A histidine on one of the target's helices sits in the middle of this binding site, with charged side chains on one side of it and a small hydrophobic patch on the other. The target is a DUF302 domain-containing protein from Tepidibacillus, possibly one domain of a longer chain, and the binder is an 83-residue minibinder. All structures and binding outcomes here are computed predictions, and none has been tested by experiment.

Target sequence: MKHFEYVVPSNKGFEQTIEAIDAELKKIAFKIVARIDIHNNILNKGYDFKKKVSVLEVCNAGEAYEILSLGNEVSIFLPCKITVTEEDGNVNIRMPRPTFLLNQYEKEEWNKTADHVESLMINVMDEAAK

Starting binder sequence: SMRELRRLARELYLLMKERQKPAGEAGRKRARNFAALPARAMAAENMEQYEALKAEMARMIVDGELRGLLDRFDAVYREIARQ

Here is the predicted structure of the unmutated complex.
Amino acid sequence: MKHFEYVVPSNKGFEQTIEAIDAELKKIAFKIVARIDIHNNILNKGYDFKKKVSVLEVCNAGEAYEILSLGNEVSIFLPCKITVTEEDGNVNIRMPRPTFLLNQYEKEEWNKTADHVESLMINVMDEAAK
Amino acid sequence: SMRELRRLARELYLLMKERQKPAGEAGRKRARNFAALPARAMAAENMEQYEALKAEMARMIVDGELRGLLDRFDAVYREIARQ
């Protein structure tokens, strides 16, 4: 079984980790197009929740254009998702691997793009975590 | 065009990965580290940044096929930059 996710512990604080991810993405013309702070949604409903969980939706418009030009079914996995979690001072960055997600469609160009994008995002995550 | 430059960046990564395959995990890591260089070069803010990134790619390139791809990438980049 292929590993579903890529995960790396961060040596930075929660918000500093998100800022570092943003900076690294900009170097390769990717951007955070949406940020969802799930912990706030949970807290707003009155639950006792002592973690931070942010979902970052990450996109490069040119890459998205190329992928979606080949078919709409991949839309359920776009944009790329990177999460940052903090529990008890431990910050982790996680991503579902694009190669795992897109290989199900058995389209060669999607497999090539997934491989490439996955490598780019792993570099972003590793650098941000330093 | 930017579309062609993105295609060449992907091809550079894929070929580097193939050439590094016999080295196992270390080769996969080198290919992963290489992957960011074409993408960063495409996003370069000026020619000085671009030339530095191109030089870094050139130092990692191991054969003539990869050199040929880099030369094509460079040619397309410079054509876009003139416009």
């Amino acid at each position: 079984m292929k590993h579903f996710e890529y995960v790396v512990p961060s040596n930075k604080g929660f918000e500093q980790t998100i800022e570092a991810i943003d900076a690294e993405l900009k170097k390769i013309a990717f951007k955070i197009v949406a940020r969802i702070d799930i912990h706030n949604n949970i807290l707003n409903k009155g639950y006792d929740f002592k973690k931070k969980v942010s979902v970052l939706e990450v996109c490069n418009a040119g890459e998205a254009y190329e992928i979606l030009s080949l078919g709409n079914e991949v839309s359920i996995f776009l944009p790329c998702k990177i999460t940052v979690t903090e529990e008890d001072g431990n910050v982790n960055i996680r991503m579902p691997r694009p190669t795992f997600l897109l290989n199900q469609y058995e389209k060669e160009e999607w497999n090539k793009t997934a491989d490439h994008v996955e490598s780019l995002m792993i570099n972003v995550m590793d650098e941000a975590a330093k | 065009s930017m579309r062609e430059l993105r295609r060449l960046a992907r091809e550079l990564y894929l070929l580097m990965k193939e050439r590094q395959k016999p080295a196992g995990e270390a080769g996969r890591k080198r290919a992963r580290n290489f992957a960011a260089l074409p993408a960063r070069a495409m996003a370069a803010e000026n020619m000085e940044q671009y030339e530095a990134l191109k030089a870094e790619m050139a130092r990692m390139i191991v054969d003539g096929e990869l050199r040929g791809l880099l030369d094509r990438f460079d040619a397309v980049y410079r054509e876009i930059a003139r416009q």

The binder's first helix lays Arg3, Arg6, Arg10, Tyr13, Leu14 and Lys17 across the target's Gly62, Glu66 and the stretch from Glu109 to Ser119, which includes that histidine, His116. Its second helix reaches the target's Lys27, Ile28, Ser119 and Ile122. Every mutation is in the binder, and each variant is built on and compared with the current lead, the best design up to that point.

## Positions 11 and 13

My guess from the prediction is that mutating glutamate 11 to glutamine and tyrosine 13 to isoleucine greatly weakens binding. No reliable binding mode emerges. Glu11 has no steady contact, whereas Tyr13 lies against the target's Asp115, His116 and Ser119 and hydrogen-bonds to the aspartate and serine. Isoleucine has neither ring nor hydroxyl, making it the likelier cause.

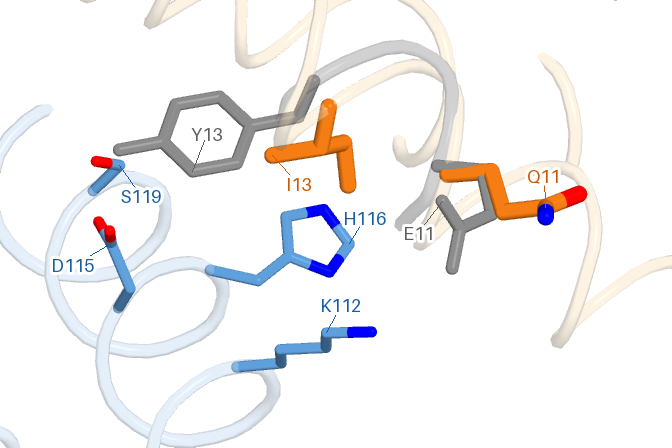
Tyrosine 13 to isoleucine and glutamate 11 to glutamine, overlaid on the earlier pose near the target's Asp115, His116 and Ser119, with old side chains gray, new ones orange and target residues blue. Only one of the repeated predictions is pictured each time, with dashes for its possible hydrogen bonds; a bond that most other predictions lack is treated as absent in the text.

## Positions 10 and 32

Once arginine 10 is changed to threonine and arginine 32 to histidine, the predicted interaction is badly undermined. In the lead, Arg10 forms a salt bridge with the target's Glu109 and leans on Lys112 and His116, while Arg32 rests on Ser119 and Ile122. The shorter replacements probably cannot span these distances, and the model cannot place the binder with confidence.

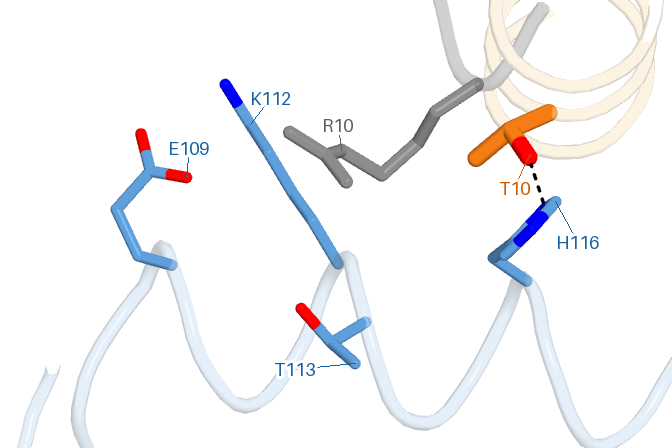
Arginine 10 to threonine, with the target's Glu109, Lys112, Thr113 and His116.

## Positions 6 and 32

When arginine 6 to threonine and arginine 32 to glutamine are applied, predicted binding should weaken. Arg6 normally covers the target's Gly62 and pairs with Glu66, which threonine lacks the length and charge to do. The variant has no dependable pose, so the loss cannot be divided between this mutation and the shortening at position 32.

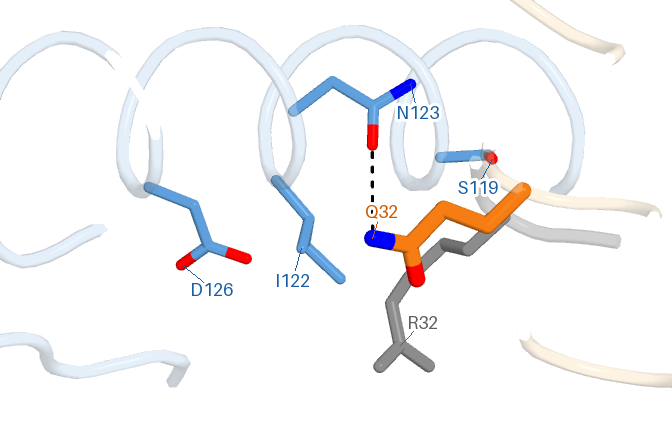
Arginine 32 to glutamine, with the target's Ser119, Ile122, Asn123 and Asp126.

## Positions 9 and 21

Mutating alanine 9 to serine and lysine 21 to arginine is predicted to strengthen binding. Ser9 only grazes the target's His116, as the alanine does, and neither residue at position 21 holds a contact. The contacts do not explain the gain. Both mutations go forward in the new lead.

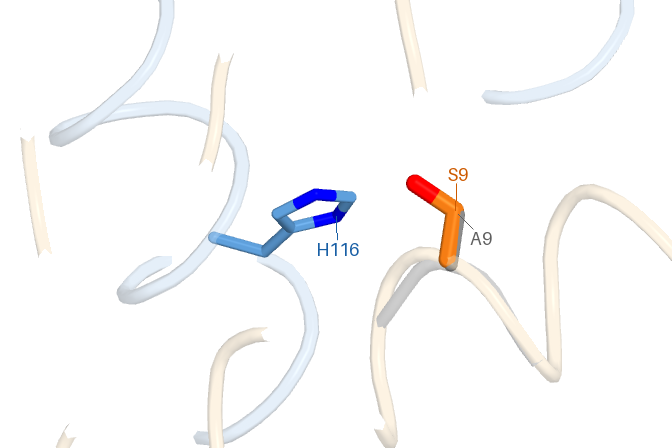
Alanine 9 to serine, beside the target's His116.

## Positions 13 and 14

Once tyrosine 13 becomes phenylalanine and leucine 14 becomes glutamine, the modelled interaction is weakened. Phe13 keeps the ring's packing but loses the hydrogen bonds to the target's Asp115 and Ser119. Gln14 hydrogen-bonds to Asp115 but gives up leucine's packing on that residue and Lys112. The binder's Arg10 also leaves Lys112, while Arg6 settles closer to Glu66. The new contacts apparently do not repay the lost ones.

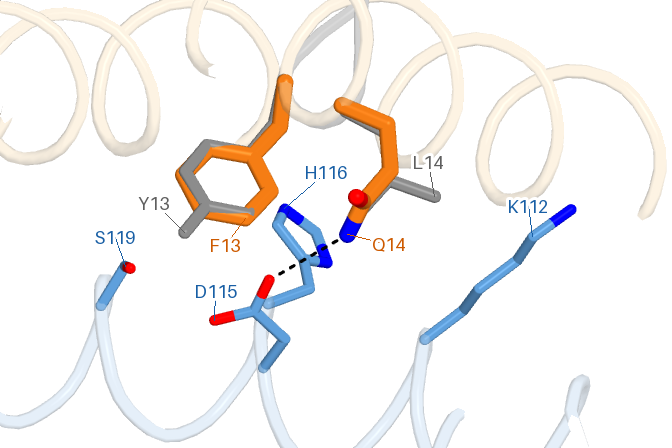
Tyrosine 13 to phenylalanine and leucine 14 to glutamine, with the target's Lys112, Asp115, His116 and Ser119.

## Positions 40 and 43

When arginine 40 to lysine and alanine 43 to leucine are applied, binding is expected to weaken sharply, with no convincing docked structure. In the lead, Arg40 rests on the target's Lys27 and Ala43 on Ile28. Lysine keeps a long, charged side chain, so I suspect the leucine, which may be too bulky where a methyl group already reaches the target.

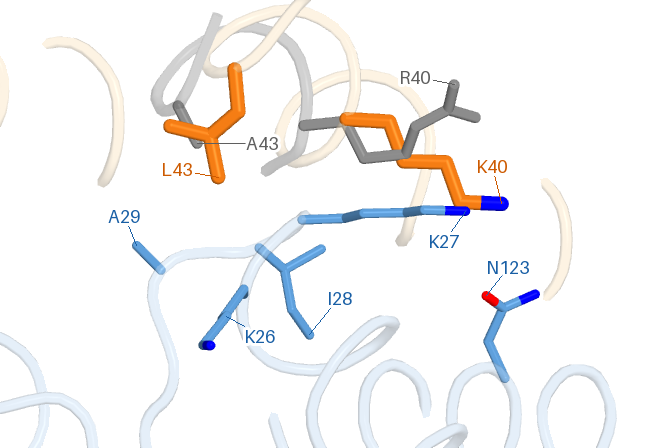
Alanine 43 to leucine and arginine 40 to lysine, near the target's Lys27, Ile28 and Ala29.

## Positions 13 and 35

My reading of the prediction is that tyrosine 13 to arginine with alanine 35 to glycine weakens binding severely. The placement becomes uncertain. Arginine could in principle pair with the target's Asp115, but it removes the ring lying on His116. Ala35 only brushes the target's His116, Ser119 and Leu120, though glycine may loosen the binder's second helix. Either could be responsible.

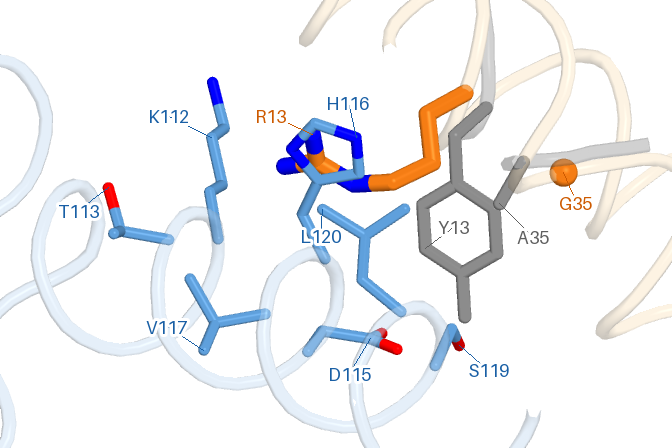
Tyrosine 13 to arginine and alanine 35 to glycine, overlaid on the earlier pose near the target's Asp115, His116, Ser119 and Leu120.

## Positions 6 and 39

Once arginine 6 is cut back to alanine and alanine 39 is changed to glutamate, the computed interaction suffers heavily and no trustworthy pose remains. Alanine cannot reproduce Arg6's packing on the target's Gly62 and Glu63 or its salt bridge to Glu66. Ala39 sits against the target's Ile28 and Leu120, where burying a carboxylate would probably be costly.

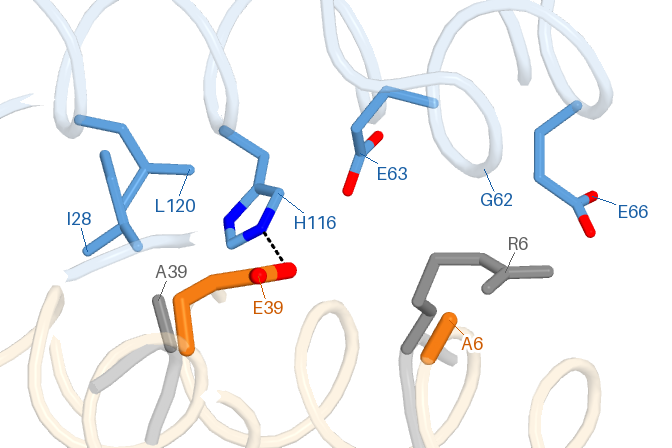
Alanine 39 to glutamate and arginine 6 to alanine, with the target's Ile28, Glu63, Glu66 and Leu120.

## Positions 6 and 33

When arginine 6 to asparagine and asparagine 33 to leucine are applied, modelled binding should fall steeply. The binder again finds no settled position. A short, neutral amide at position 6 cannot form the salt bridge to the target's Glu66. Asn33 only skims the target's Asn123, although leucine would rule out a side-chain hydrogen bond there.

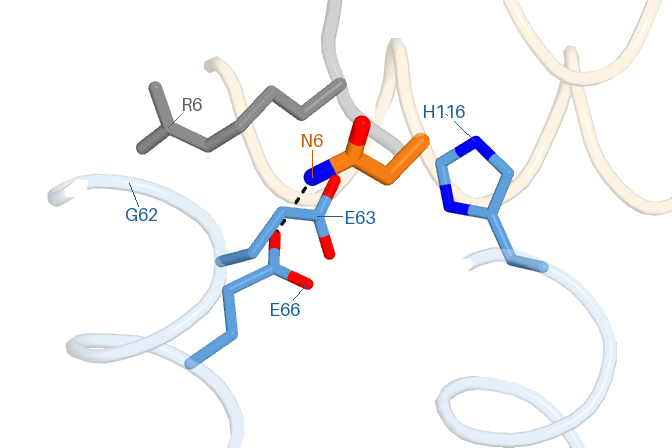
Arginine 6 to asparagine, with the target's Gly62, Glu63, Glu66 and His116.

## Positions 14 and 32

I expect leucine 14 to tryptophan with arginine 32 to tyrosine to weaken binding greatly. The rings keep the same target partners, Lys112 and Asp115 for Trp14, and Ser119 and Ile122 for Tyr32. The only contact lost is the packing of the binder's Arg10 on Lys112. Tryptophan may crowd that neighbor, but the contacts hardly account for so large a drop.

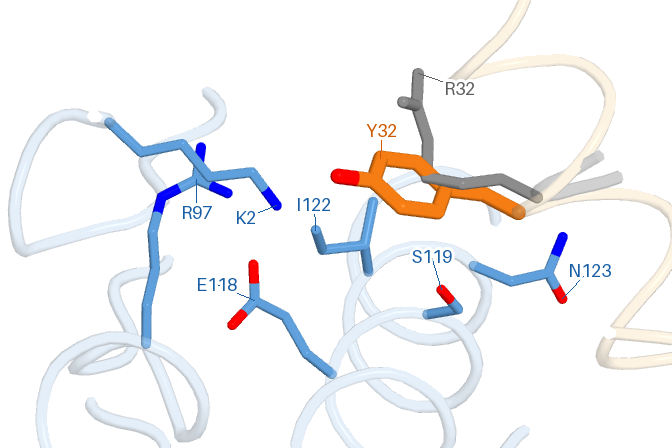
Arginine 32 to tyrosine, with the target's Glu118, Ser119, Ile122 and Asn123.

## Positions 38 and 46

Once proline 38 is mutated to alanine and asparagine 46 to serine, the predicted interaction is strengthened. Neither position, in the second helix and a loop respectively, holds a target contact before or after. However, the binder's Ala36 now packs against the target's Asn123. Removing a proline may let the helix sit more regularly, though the two mutations are not separated. Both join the lead.

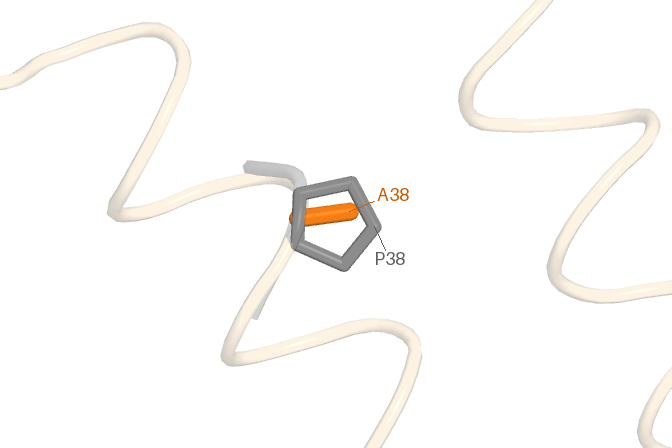
Proline 38 to alanine, with no target residue close enough to draw.

## Positions 6 and 10

When arginine 6 to methionine and arginine 10 to valine are applied, binding is predicted to weaken. In the current lead both arginines form salt bridges with the target's Glu66. Met6 still covers the target's Gly62 and Glu63, and Val10 keeps His116 but loses Lys112. The binder's Arg3 picks up the target's Tyr65, yet packing seems a poor substitute for the lost charge pairing.

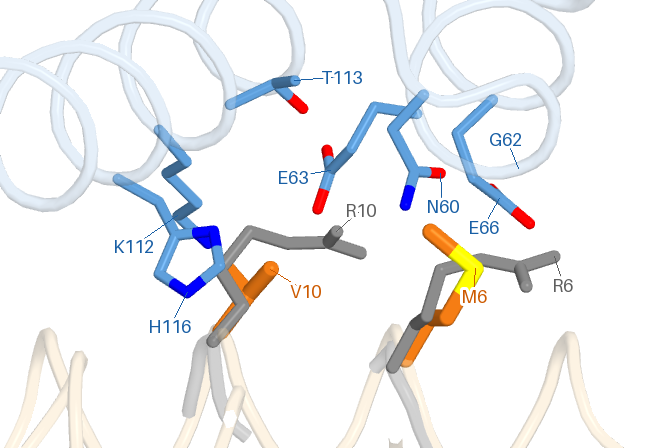
Arginine 6 to methionine and arginine 10 to valine, with the target's Gly62, Glu63, Glu66, Lys112 and His116.

## Positions 17 and 40

My guess from the model is that lysine 17 to arginine with arginine 40 to methionine leaves binding about unchanged. Arg17 preserves the packing and salt bridge with the target's Asp115. Met40 lies on the target's Lys27 as arginine does, suggesting that this contact relies on the side chain's length more than its charge. Neither mutation is carried forward.

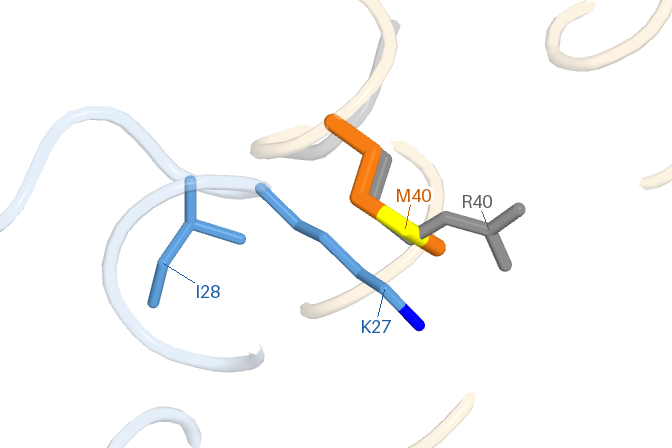
Arginine 40 to methionine, with the target's Lys27 and Ile28.

## Positions 14 and 35

Once leucine 14 becomes phenylalanine and alanine 35 becomes arginine, the modelled interaction is strongly undermined. Phe14 keeps leucine's partners. Arg35 turns a glancing contact into packing on the target's His116 and Leu120, with a hydrogen bond to the histidine. Meanwhile the binder's Arg10 loses its packing on the target's Lys112, and Lys17 its packing on Asp115. The added bulk may be pushing the first helix away.

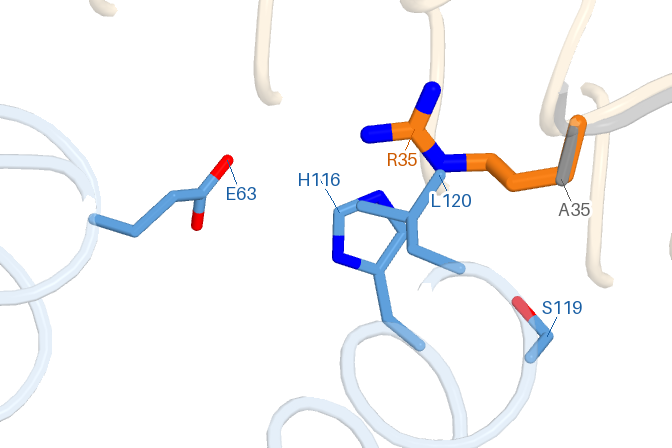
Alanine 35 to arginine, with the target's Glu63, His116, Ser119 and Leu120.

## Positions 6 and 39 again

When arginine 6 to phenylalanine and alanine 39 to tyrosine are applied, predicted binding should weaken greatly. Phe6 keeps only the target's Gly62, losing the Glu66 salt bridge. Tyr39 extends beyond the target's Ile28 and Leu120 to Phe30, His116 and Glu63, hydrogen-bonding to the glutamate. The binder's Arg3 gains the target's Tyr65 and Arg10 bonds to Thr113, but Ala36 leaves Asn123 and Ala43 leaves Ile28. Tyrosine may win its contacts by levering up the second helix.

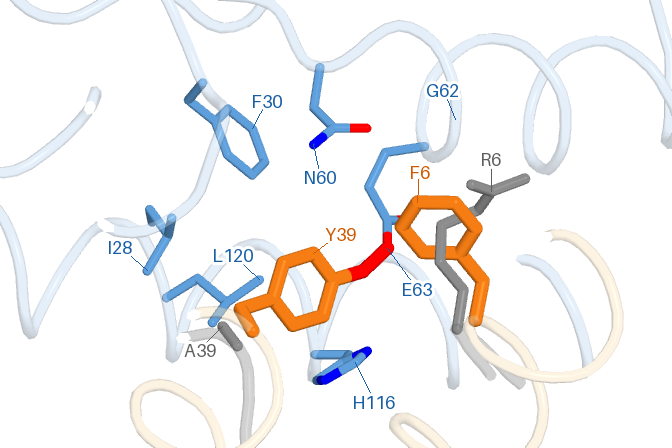
Alanine 39 to tyrosine and arginine 6 to phenylalanine, with the target's Ile28, Phe30, Gly62, Glu63, His116 and Leu120.

## Positions 35 and 43

The prediction suggests that alanine 35 to methionine with alanine 43 to leucine weakens binding drastically. No credible pose is found. Both alanines face the target, Ala35 near His116, Ser119 and Leu120, and Ala43 against Ile28. Larger side chains probably prevent this close approach, which also fits the earlier variant containing Leu43.

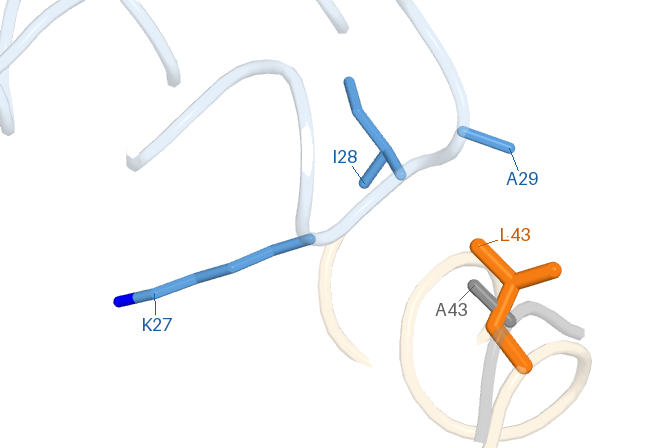
Alanine 43 to leucine, with the target's Lys27, Ile28 and Ala29.

## Positions 35 and 36

Once alanine 35 is changed to phenylalanine and alanine 36 to histidine, the computed interaction deteriorates sharply, and the binder's position is left in doubt. Rings replace both the methyl group near the target's Leu120 and the one against Asn123. Crowding is plausible, though glycine at position 35 also appears in a poor variant, so smallness alone may not suffice.

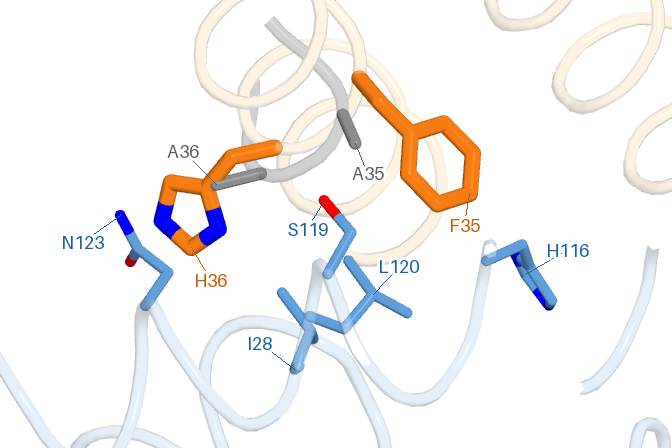
Alanine 36 to histidine and alanine 35 to phenylalanine, with the target's His116, Ser119, Leu120 and Asn123.

## Positions 11 and 20

When glutamate 11 to aspartate and glutamine 20 to methionine are applied, binding is expected to strengthen. Neither first-helix position has a steady target contact in either form. The binder's Arg10 gains a hydrogen bond to the target's Thr113, while also approaching the like charge of Lys112. Any benefit is probably indirect and cannot be assigned to one mutation. This variant becomes the lead.

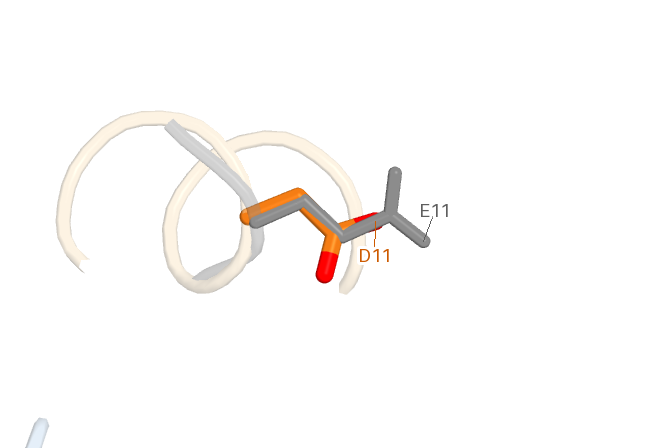
Glutamate 11 to aspartate, with no target residue near enough to appear.

## Positions 6 and 14

My guess from the computed result is that arginine 6 to lysine with leucine 14 to glutamine greatly weakens binding. Lys6 stays on the target's Gly62 but pairs with Glu63 instead of Glu66. The binder's Arg10 swings from Glu109 to Glu66, and Arg3 loses Glu66 altogether. Gln14 again trades packing for a hydrogen bond to the target's Asp115. Keeping the charge at position 6 does not preserve the salt-bridge network here.

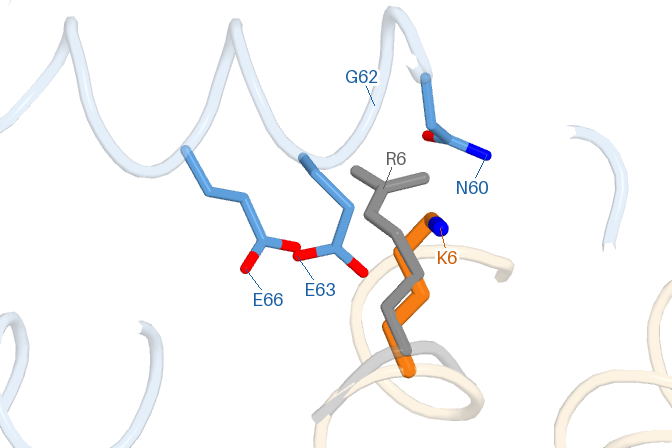
Arginine 6 to lysine, with the target's Asn60, Gly62, Glu63 and Glu66.

## The overall lead

The best design combines alanine 9 to serine, glutamate 11 to aspartate, glutamine 20 to methionine, lysine 21 to arginine, proline 38 to alanine and asparagine 46 to serine. It is predicted to bind far better than the start, with a confidently modelled interface.

Its sequence: SMRELRRLSRDLYLLMKERMRPAGEAGRKRARNFAALAARAMAAESMEQYEALKAEMARMIVDGELRGLLDRFDAVYREIARQ

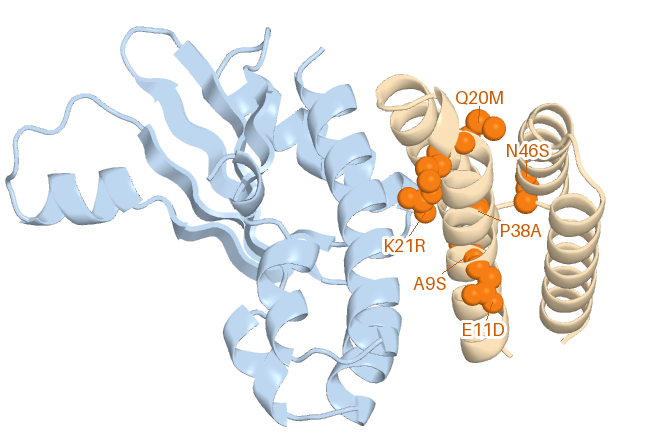
The whole final complex, with the target pale blue, the binder pale orange and side chains that differ from the start shown as orange spheres.

## What the target wants

Since mutations come in pairs, preferences at single positions are inferences. On the binder's first helix, the predictions favor long, positive side chains facing the target's acids: Arg3 and Arg6 for Glu66, Arg7 and Arg10 for Glu109, and lysine or arginine at position 17 for Asp115. They favor Tyr13, with its ring on the target's His116 and its hydroxyl near Asp115, and the moderate, nonpolar Leu14 against Lys112 and Asp115.

On the second helix, they favor Arg32 along the target's Ser119 and Ile122, Asn33 hydrogen-bonded to Asn123, and a long side chain, arginine or methionine, at position 40 beside Lys27. Alanine is preferred at positions 35, 36, 39 and 43, where the helix passes close to the target's Leu120, Asn123 and Ile28.

The predictions argue against enlarging those alanines, putting a ring or amide at position 14, or replacing Arg6, Arg10, Tyr13 or Arg32, even when a substitute adds contacts. Every predicted gain comes from positions with little or no direct target contact, so the favored approach is to keep the contacting side chains and adjust the residues around them.